User: An aspartate sits at the start of a short, otherwise hydrophobic strand in my target, a glycosyl transferase family 28 C-terminal domain-containing protein from Actinomycetaceae. How does my minibinder meet it?

Target: MPVALGNADLLVEQITMGIYGTTSLEAIGAGCIPIAHIDTRFRTYIEKTTGIKCPIVEAQADTLEETIATLARDKHRRESILEENKRYLALVHDGELSARALYENWISA

Starting binder: MMKKIKKLFQKYAEKIAEKGLRVIIEDGDPENGNGSLQFYISLEDEDDEEERESFLSKLISLIVLALNGDVSEEEVEEMLEELFA

Co-folded model of the target and the binder:
Amino acid sequence: MPVALGNADLLVEQITMGIYGTTSLEAIGAGCIPIAHIDTRFRTYIEKTTGIKCPIVEAQADTLEETIATLARDKHRRESILEENKRYLALVHDGELSARALYENWISA
Amino acid sequence: MMKKIKKLFQKYAEKIAEKGLRVIIEDGDPENGNGSLQFYISLEDEDDEEERESFLSKLISLIVLALNGDVSEEEVEEMLEELFA
């Protein structure tokens, strides 16, 4: 795990791909909030399949700056979001289902 | 551009830290099919969080321009230097 993860508050994983990867999950485990663009159809699939709305913070190129600014000024909101993300990690990715496997299941569905 | 942006942020890391921020840029995960950068942002405690956040907003806007290809690598460095002026 990179040293940067242990000291970071926010991770911008990507803003174009529409899926999240292992780095986002590692960030949550280290107490870092992942920010990514996740395709609406994939967010819908996740909720339908798991019963849990994906809590990973959404951003794209035109919203990234405001998203980060909002999180930077609101520590209480960051704490709440991190708690939601940790719950998601524990319920959905508890060591039996990787981010890659979830994405591949979606593509095959 | 991604390699040069990473080096540029390493070059200015101390100046960015003086603004109450740590920004570390890493290569994207090949398994994601993403050839782009990952950003790790640390929000240091500061007495003037407004100044820190104002600087951060400008920094992220610059990064987005660079990632979209809207500015050259040379323009990114010039714009970054202007943030510290």

Reply: That aspartate is D9. The binder's second strand pairs with the target's D9 to V12, backbone to backbone, while its second helix lies against the target helix carrying L64, E65 and I68. The structures here are computed rather than measured, as is every verdict on whether binding rises, falls or holds. Each variant is compared with the baseline, the best design so far.

User: What does E31Y+S61G do to the binder?

Reply: Predicted affinity is much lower. In a binder loop, Y31 rests against the target's R100, which the glutamate only grazed, but binder N34 loses target M17. Glycine at 61 may destabilize the second helix, though the mutations' effects cannot be separated.

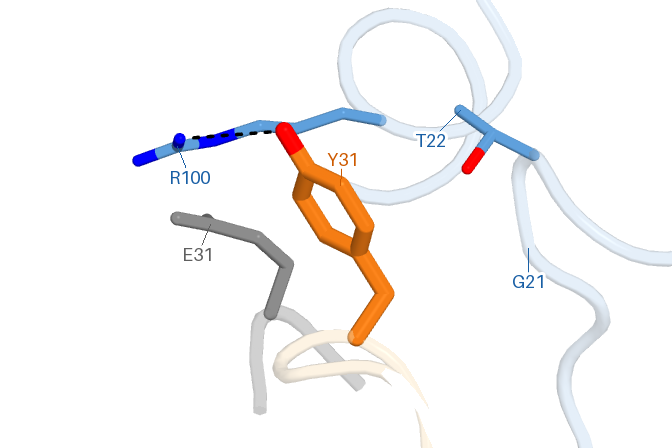
E31Y near the target's G21, T22 and R100, with the old side chain gray, the new one orange and target residues blue. Dashes in these pictures mark polar contacts in a single prediction; the text counts only contacts that most of the models share.

User: And N32P+I41P?

Reply: Predicted affinity decreases sharply, and no reliable pose emerges. Loop residue N32 made only glancing contact, whereas I41, on the second strand, hydrogen-bonds with the target's D9 and L10 and packs against I68. Proline lacks a backbone NH, so it probably disrupts that pairing.

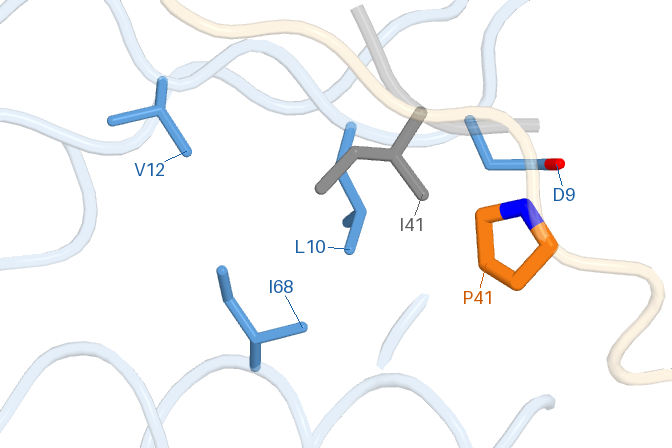
I41P, laid onto the earlier pose, with target D9, L10, V12 and I68.

User: What about E53L+S61A in the second helix?

Reply: Predicted affinity is essentially unchanged, so the baseline stays. L53 keeps contact with the target's R73 but loses A72, and A61 gives up a faint touch on E65. Binder N32 and N34 gain hydrogen bonds to target T22, possibly offsetting those losses.

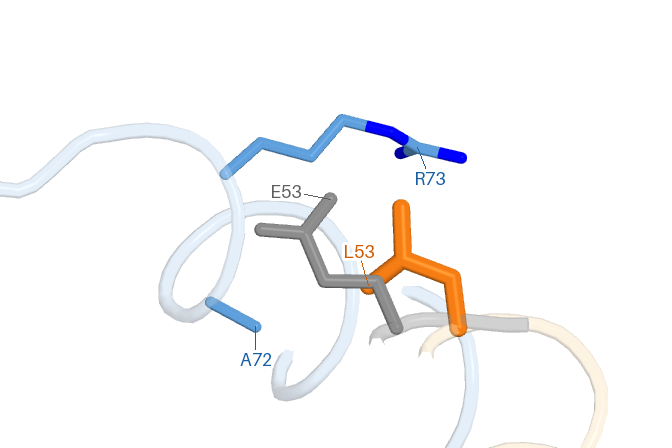
E53L beside target A72 and R73.

User: How does N32K+I41Y fare?

Reply: It is expected to be a much weaker binder, with no dependable pose. Tyrosine can keep a strand's backbone bonds, but may not fit where isoleucine meets the target's I68. Both I41 variants also change binder N32, so the cause remains uncertain.

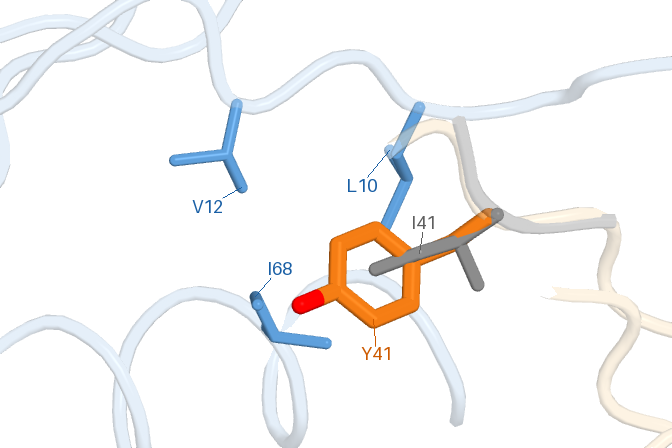
I41Y with target L10, V12 and I68.

User: What happens with L37V+Y40R?

Reply: Predicted affinity decreases greatly, and the binder's placement becomes uncertain. L37, just before the second strand, only brushed the target's V12 and E13. Y40, on that strand, covered target L5, A8 and L11, a hydrophobic patch that probably suits a charged arginine poorly.

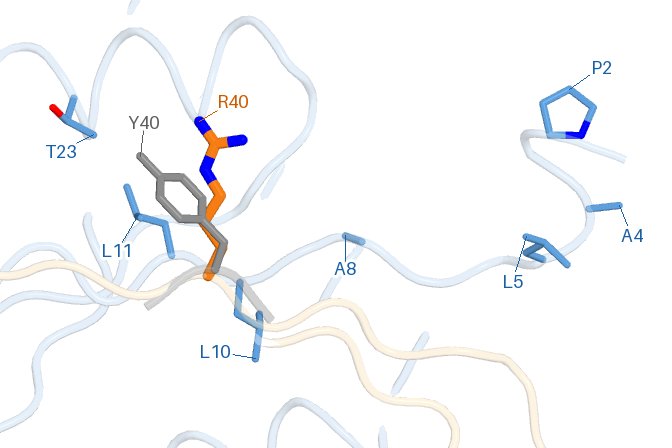
Y40R among target P2, A4, L5, A8, L10, L11 and T23.

User: And Y40E+L43V?

Reply: Predicted affinity is far lower, again without a trustworthy pose. Glutamate would bring charge to the same patch. Valine shortens the strand residue that lay against the target's D9, A72 and R78, so either mutation could be responsible.

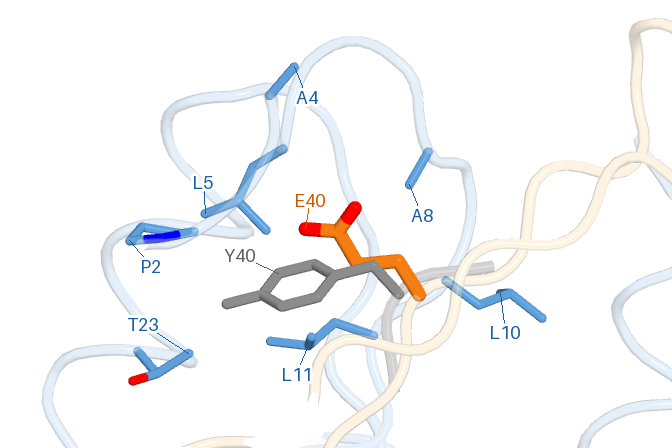
Y40E among target P2, A4, L5, A8, L10, L11 and T23.

User: What does F39W+N68Q do?

Reply: Predicted affinity stays about level, and neither mutation is kept. W39 retains the strand's backbone bonding and packing with the target's V12 and also reaches L64. Q68, on the second helix, just skims target A61, as asparagine did. The extra contact brings no evident gain.

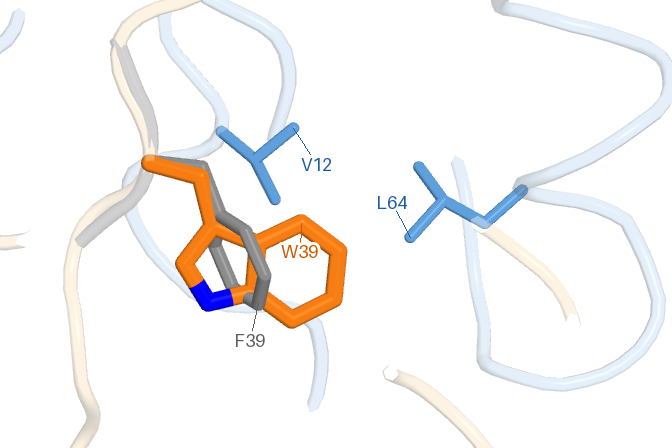
F39W with target V12 and L64.

User: How about Y40L+S57T?

Reply: This variant is expected to be a far weaker binder. L40 holds the target's A8 and L11 but trades L5 for A4. On the helix, T57 still touches target E65 but loses serine's hydrogen bond. With the other Y40 variants, this suggests the patch prefers a broad ring.

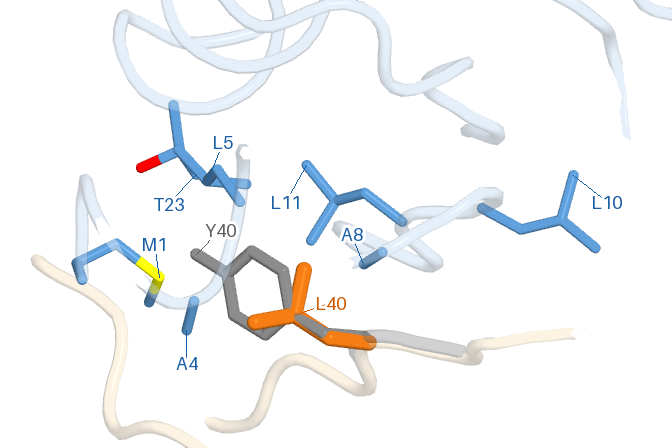
Y40L among target M1, A4, L5, A8, L10, L11 and T23.

User: And F39M+S42K, both on the second strand?

Reply: Predicted affinity is higher, and this becomes the baseline. M39 keeps phenylalanine's contacts with the target's V12. S42 hydrogen-bonded to the backbone of target N7, while the longer K42 lies along N7 and A8 and forms a salt bridge with D9. That charge pairing is a plausible cause, although lysine is never tested alone.

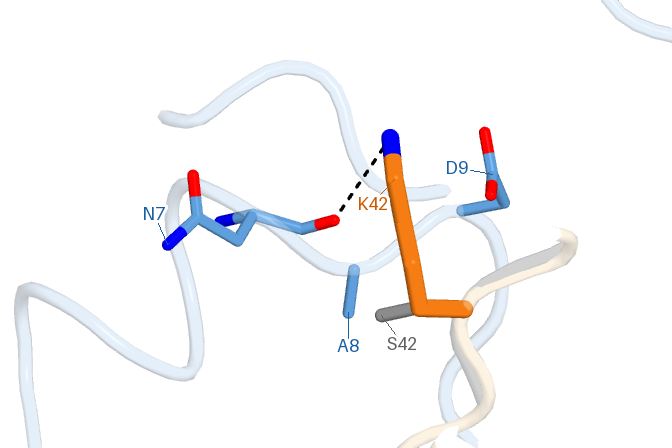
S42K with target N7, A8 and D9.

User: What comes of E26W+E53K?

Reply: Predicted affinity decreases. Position 26, on the first strand, has no steady target contact before or after. The pose shifts, with K53 meeting the target's E65 and A69 instead of A72 and R73, perhaps repelled by the arginine. Binder K42 loses its packing on N7 and A8, and S57 its hydrogen bond to E65.

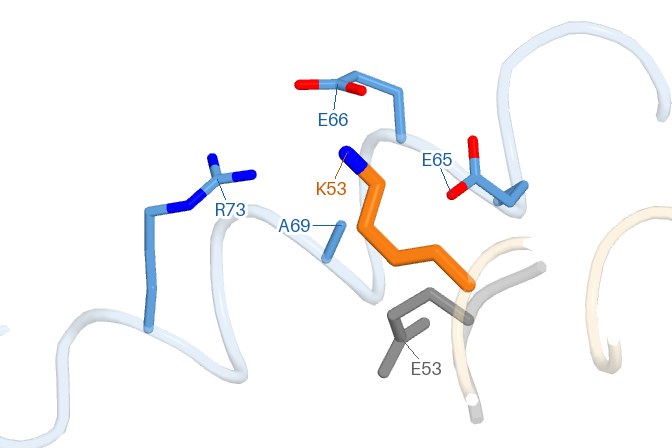
E53K, with the old binder laid onto the new pose, beside target E65, E66, A69 and R73.

User: What about E26L+L43R?

Reply: Predicted affinity is much lower, and no convincing pose is found. Since E26 had no steady contact, suspicion falls on R43, which would put positive charge beside the target's R78. Both replacements of L43 accompany large losses, suggesting that leucine's shape suits this spot.

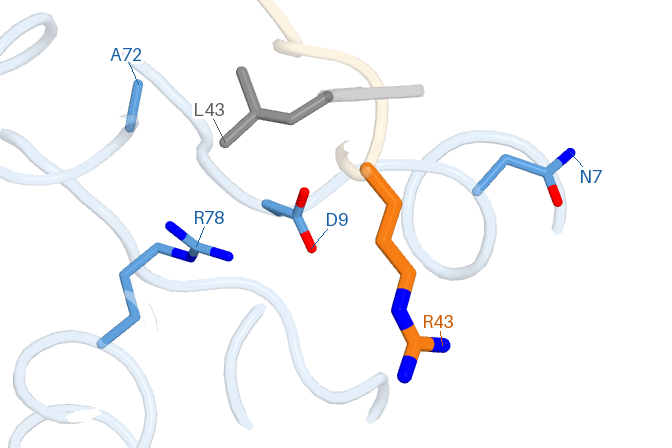
L43R with target N7, D9, A72 and R78.

User: How does Q38N+S57K fare?

Reply: Predicted affinity increases, so both mutations join the baseline. Q38, at the start of the second strand, leaned on the target's T23. N38 instead makes backbone hydrogen bonds with V12 and E13, and binder L37 also bonds with E13, extending the pairing.

K57 gives up serine's hydrogen bond to target E65 and lies along E65 and A69, close to the like-charged R73. Meanwhile binder S61 bonds to E65, and E53 forms a salt bridge with R73. Either mutation could drive the gain.

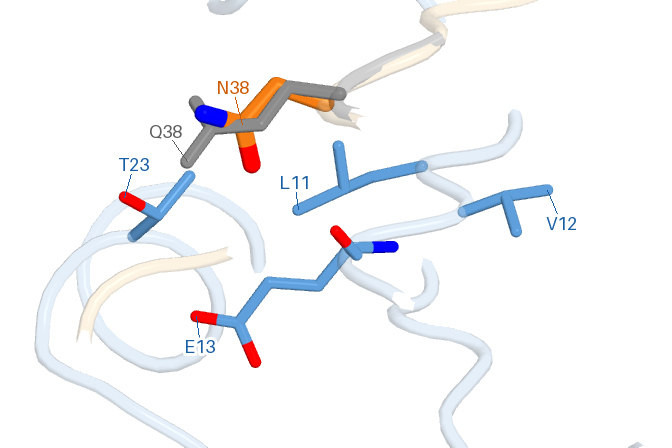
Q38N with target L11, V12, E13 and T23.

User: And N38R+M39L?

Reply: It is expected to be a much weaker binder. L39 preserves the contacts with the target's V12, but R38 rests on T23 and loses the backbone bonds. Binder L37 also lets go of V12 and E13, so the extended pairing seems to come undone.

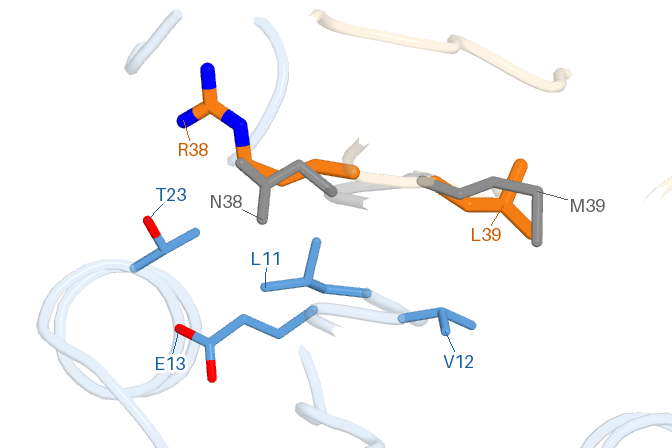
N38R+M39L with target L11, V12, E13 and T23.

User: What does M39L+E53A do?

Reply: Predicted affinity is lower. L39 again holds the target's V12, though binder L37 loses its bond to E13. A53 touches target A69 and R73 but cannot form a salt bridge, and binder E50 pairs with R73 instead. The milder loss hints that N38R contributes to the previous variant's decline.

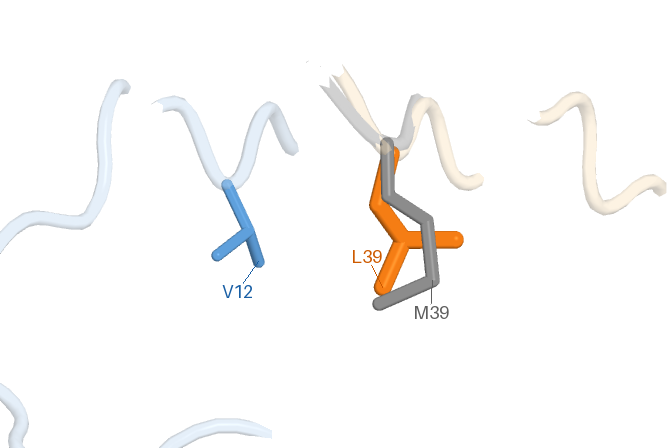
M39L beside target V12.

User: What happens with G35A+L56F?

Reply: Predicted affinity decreases steeply. In the loop, A35 loses glycine's light contacts with the target's E13, Q14 and M17, and binder L37 leaves V12 and E13. On the helix, F56 loses leucine's packing against target I68. The loop may need glycine's flexibility, or the ring may fit poorly.

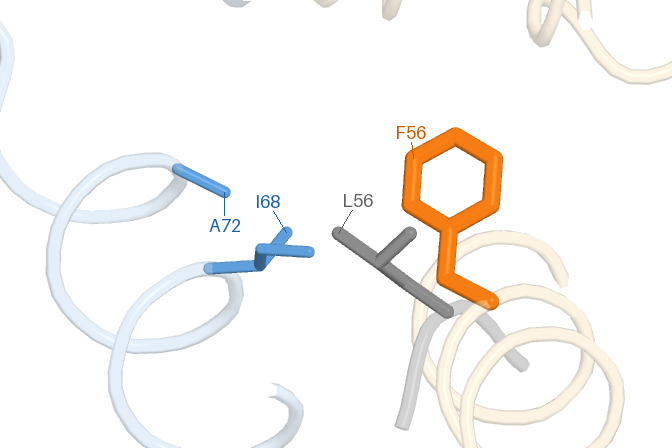
L56F with target I68 and A72.

User: How about M39Y+E53D?

Reply: Predicted affinity is far lower. Y39 keeps its backbone bonding to the target's V12 but loses the packing. The shorter D53 hardly reaches target R73, so that salt bridge disappears. Bulk alone is an unlikely explanation at 39, since tryptophan was tolerated on the starting design.

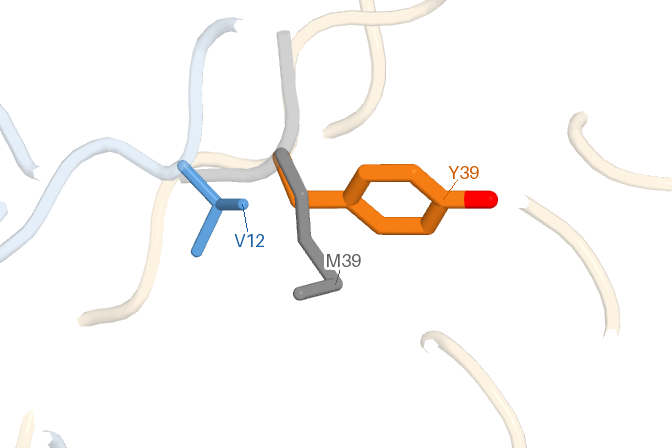
M39Y beside target V12.

User: And G35E+L37G?

Reply: This variant is expected to be a far weaker binder. E35 makes no steady contact, and G37 loses leucine's packing on the target's V12 and its backbone bond with E13. Binder N38 loses its backbone bonds too, suggesting that this loop positions the start of the strand.

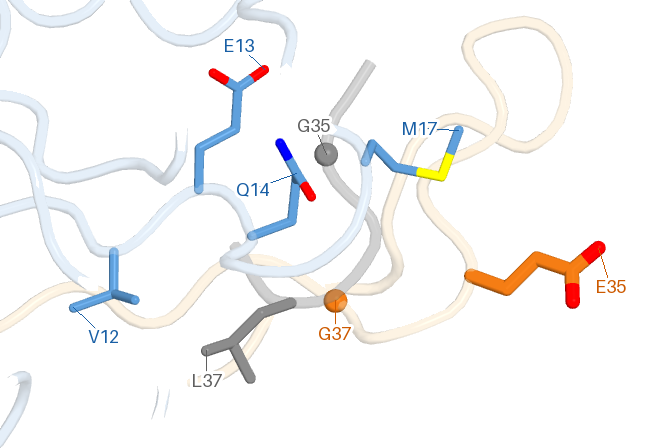
G35E+L37G with target V12, E13, Q14 and M17.

User: What does R22H+N38I do?

Reply: Predicted affinity decreases. On the first strand, H22 packs against the target's V3, where arginine only grazed N7. I38 touches target E13 but loses the backbone bonds, as does binder L37. Like glutamine and arginine, isoleucine seems less able than asparagine to support that local backbone shape.

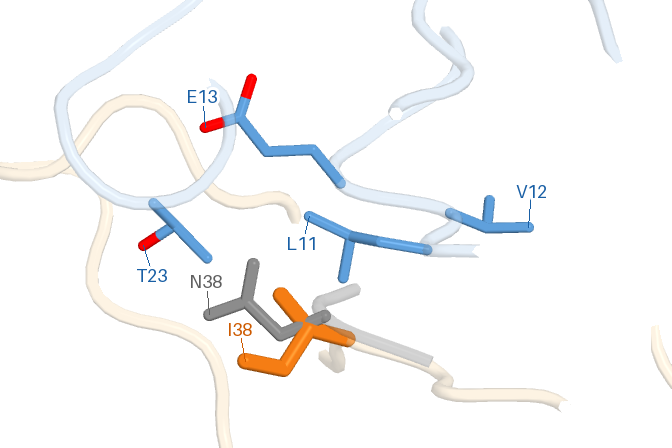
N38I with target L11, V12, E13 and T23.

User: Which design is best overall?

Reply: The one carrying Q38N+F39M+S42K+S57K. Its predicted affinity is far higher than the starting binder's, and its interface is modelled with confidence.

Final binder: MMKKIKKLFQKYAEKIAEKGLRVIIEDGDPENGNGSLNMYIKLEDEDDEEERESFLKKLISLIVLALNGDVSEEEVEEMLEELFA

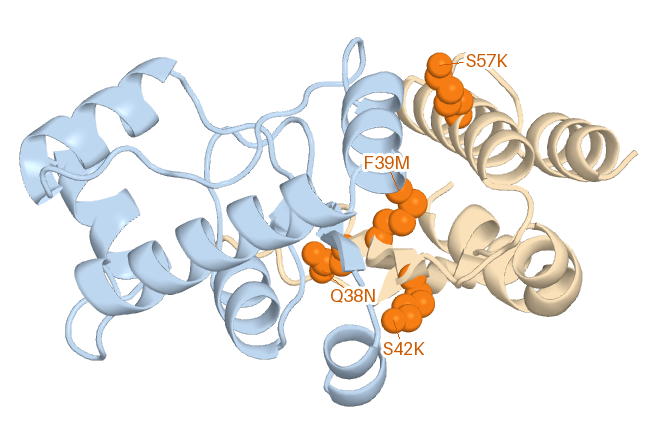
The final complex, with the target pale blue, the binder pale orange and side chains that differ from the start as orange spheres.

User: So what does this target want from a binder?

Reply: The predictions favor a binder strand, positions 37 to 43, paired with the target's D9 to E13. They favor asparagine at 38, methionine at 39 against V12, tyrosine at 40 over L5, A8 and L11, isoleucine at 41 against I68, lysine at 42 for D9, and leucine at 43 near A72 and R78. Leading into it, the loop does best with G35 and L37.

On the binder's helix, the favored design sets hydrophobic L56, I60 and V64 against the target's A61, L64 and I68, although 60 and 64 are never varied. Binder K57 and S61 meet target E65, and E53 pairs with R73, though leucine at 53 was tolerated on the starting design.

The predictions disfavor proline or tyrosine at 41, charge or leucine at 40, valine or arginine at 43, phenylalanine at 56, and loop changes that undo the pairing with E13. Because every variant carries two mutations, these preferences at single positions remain inferences.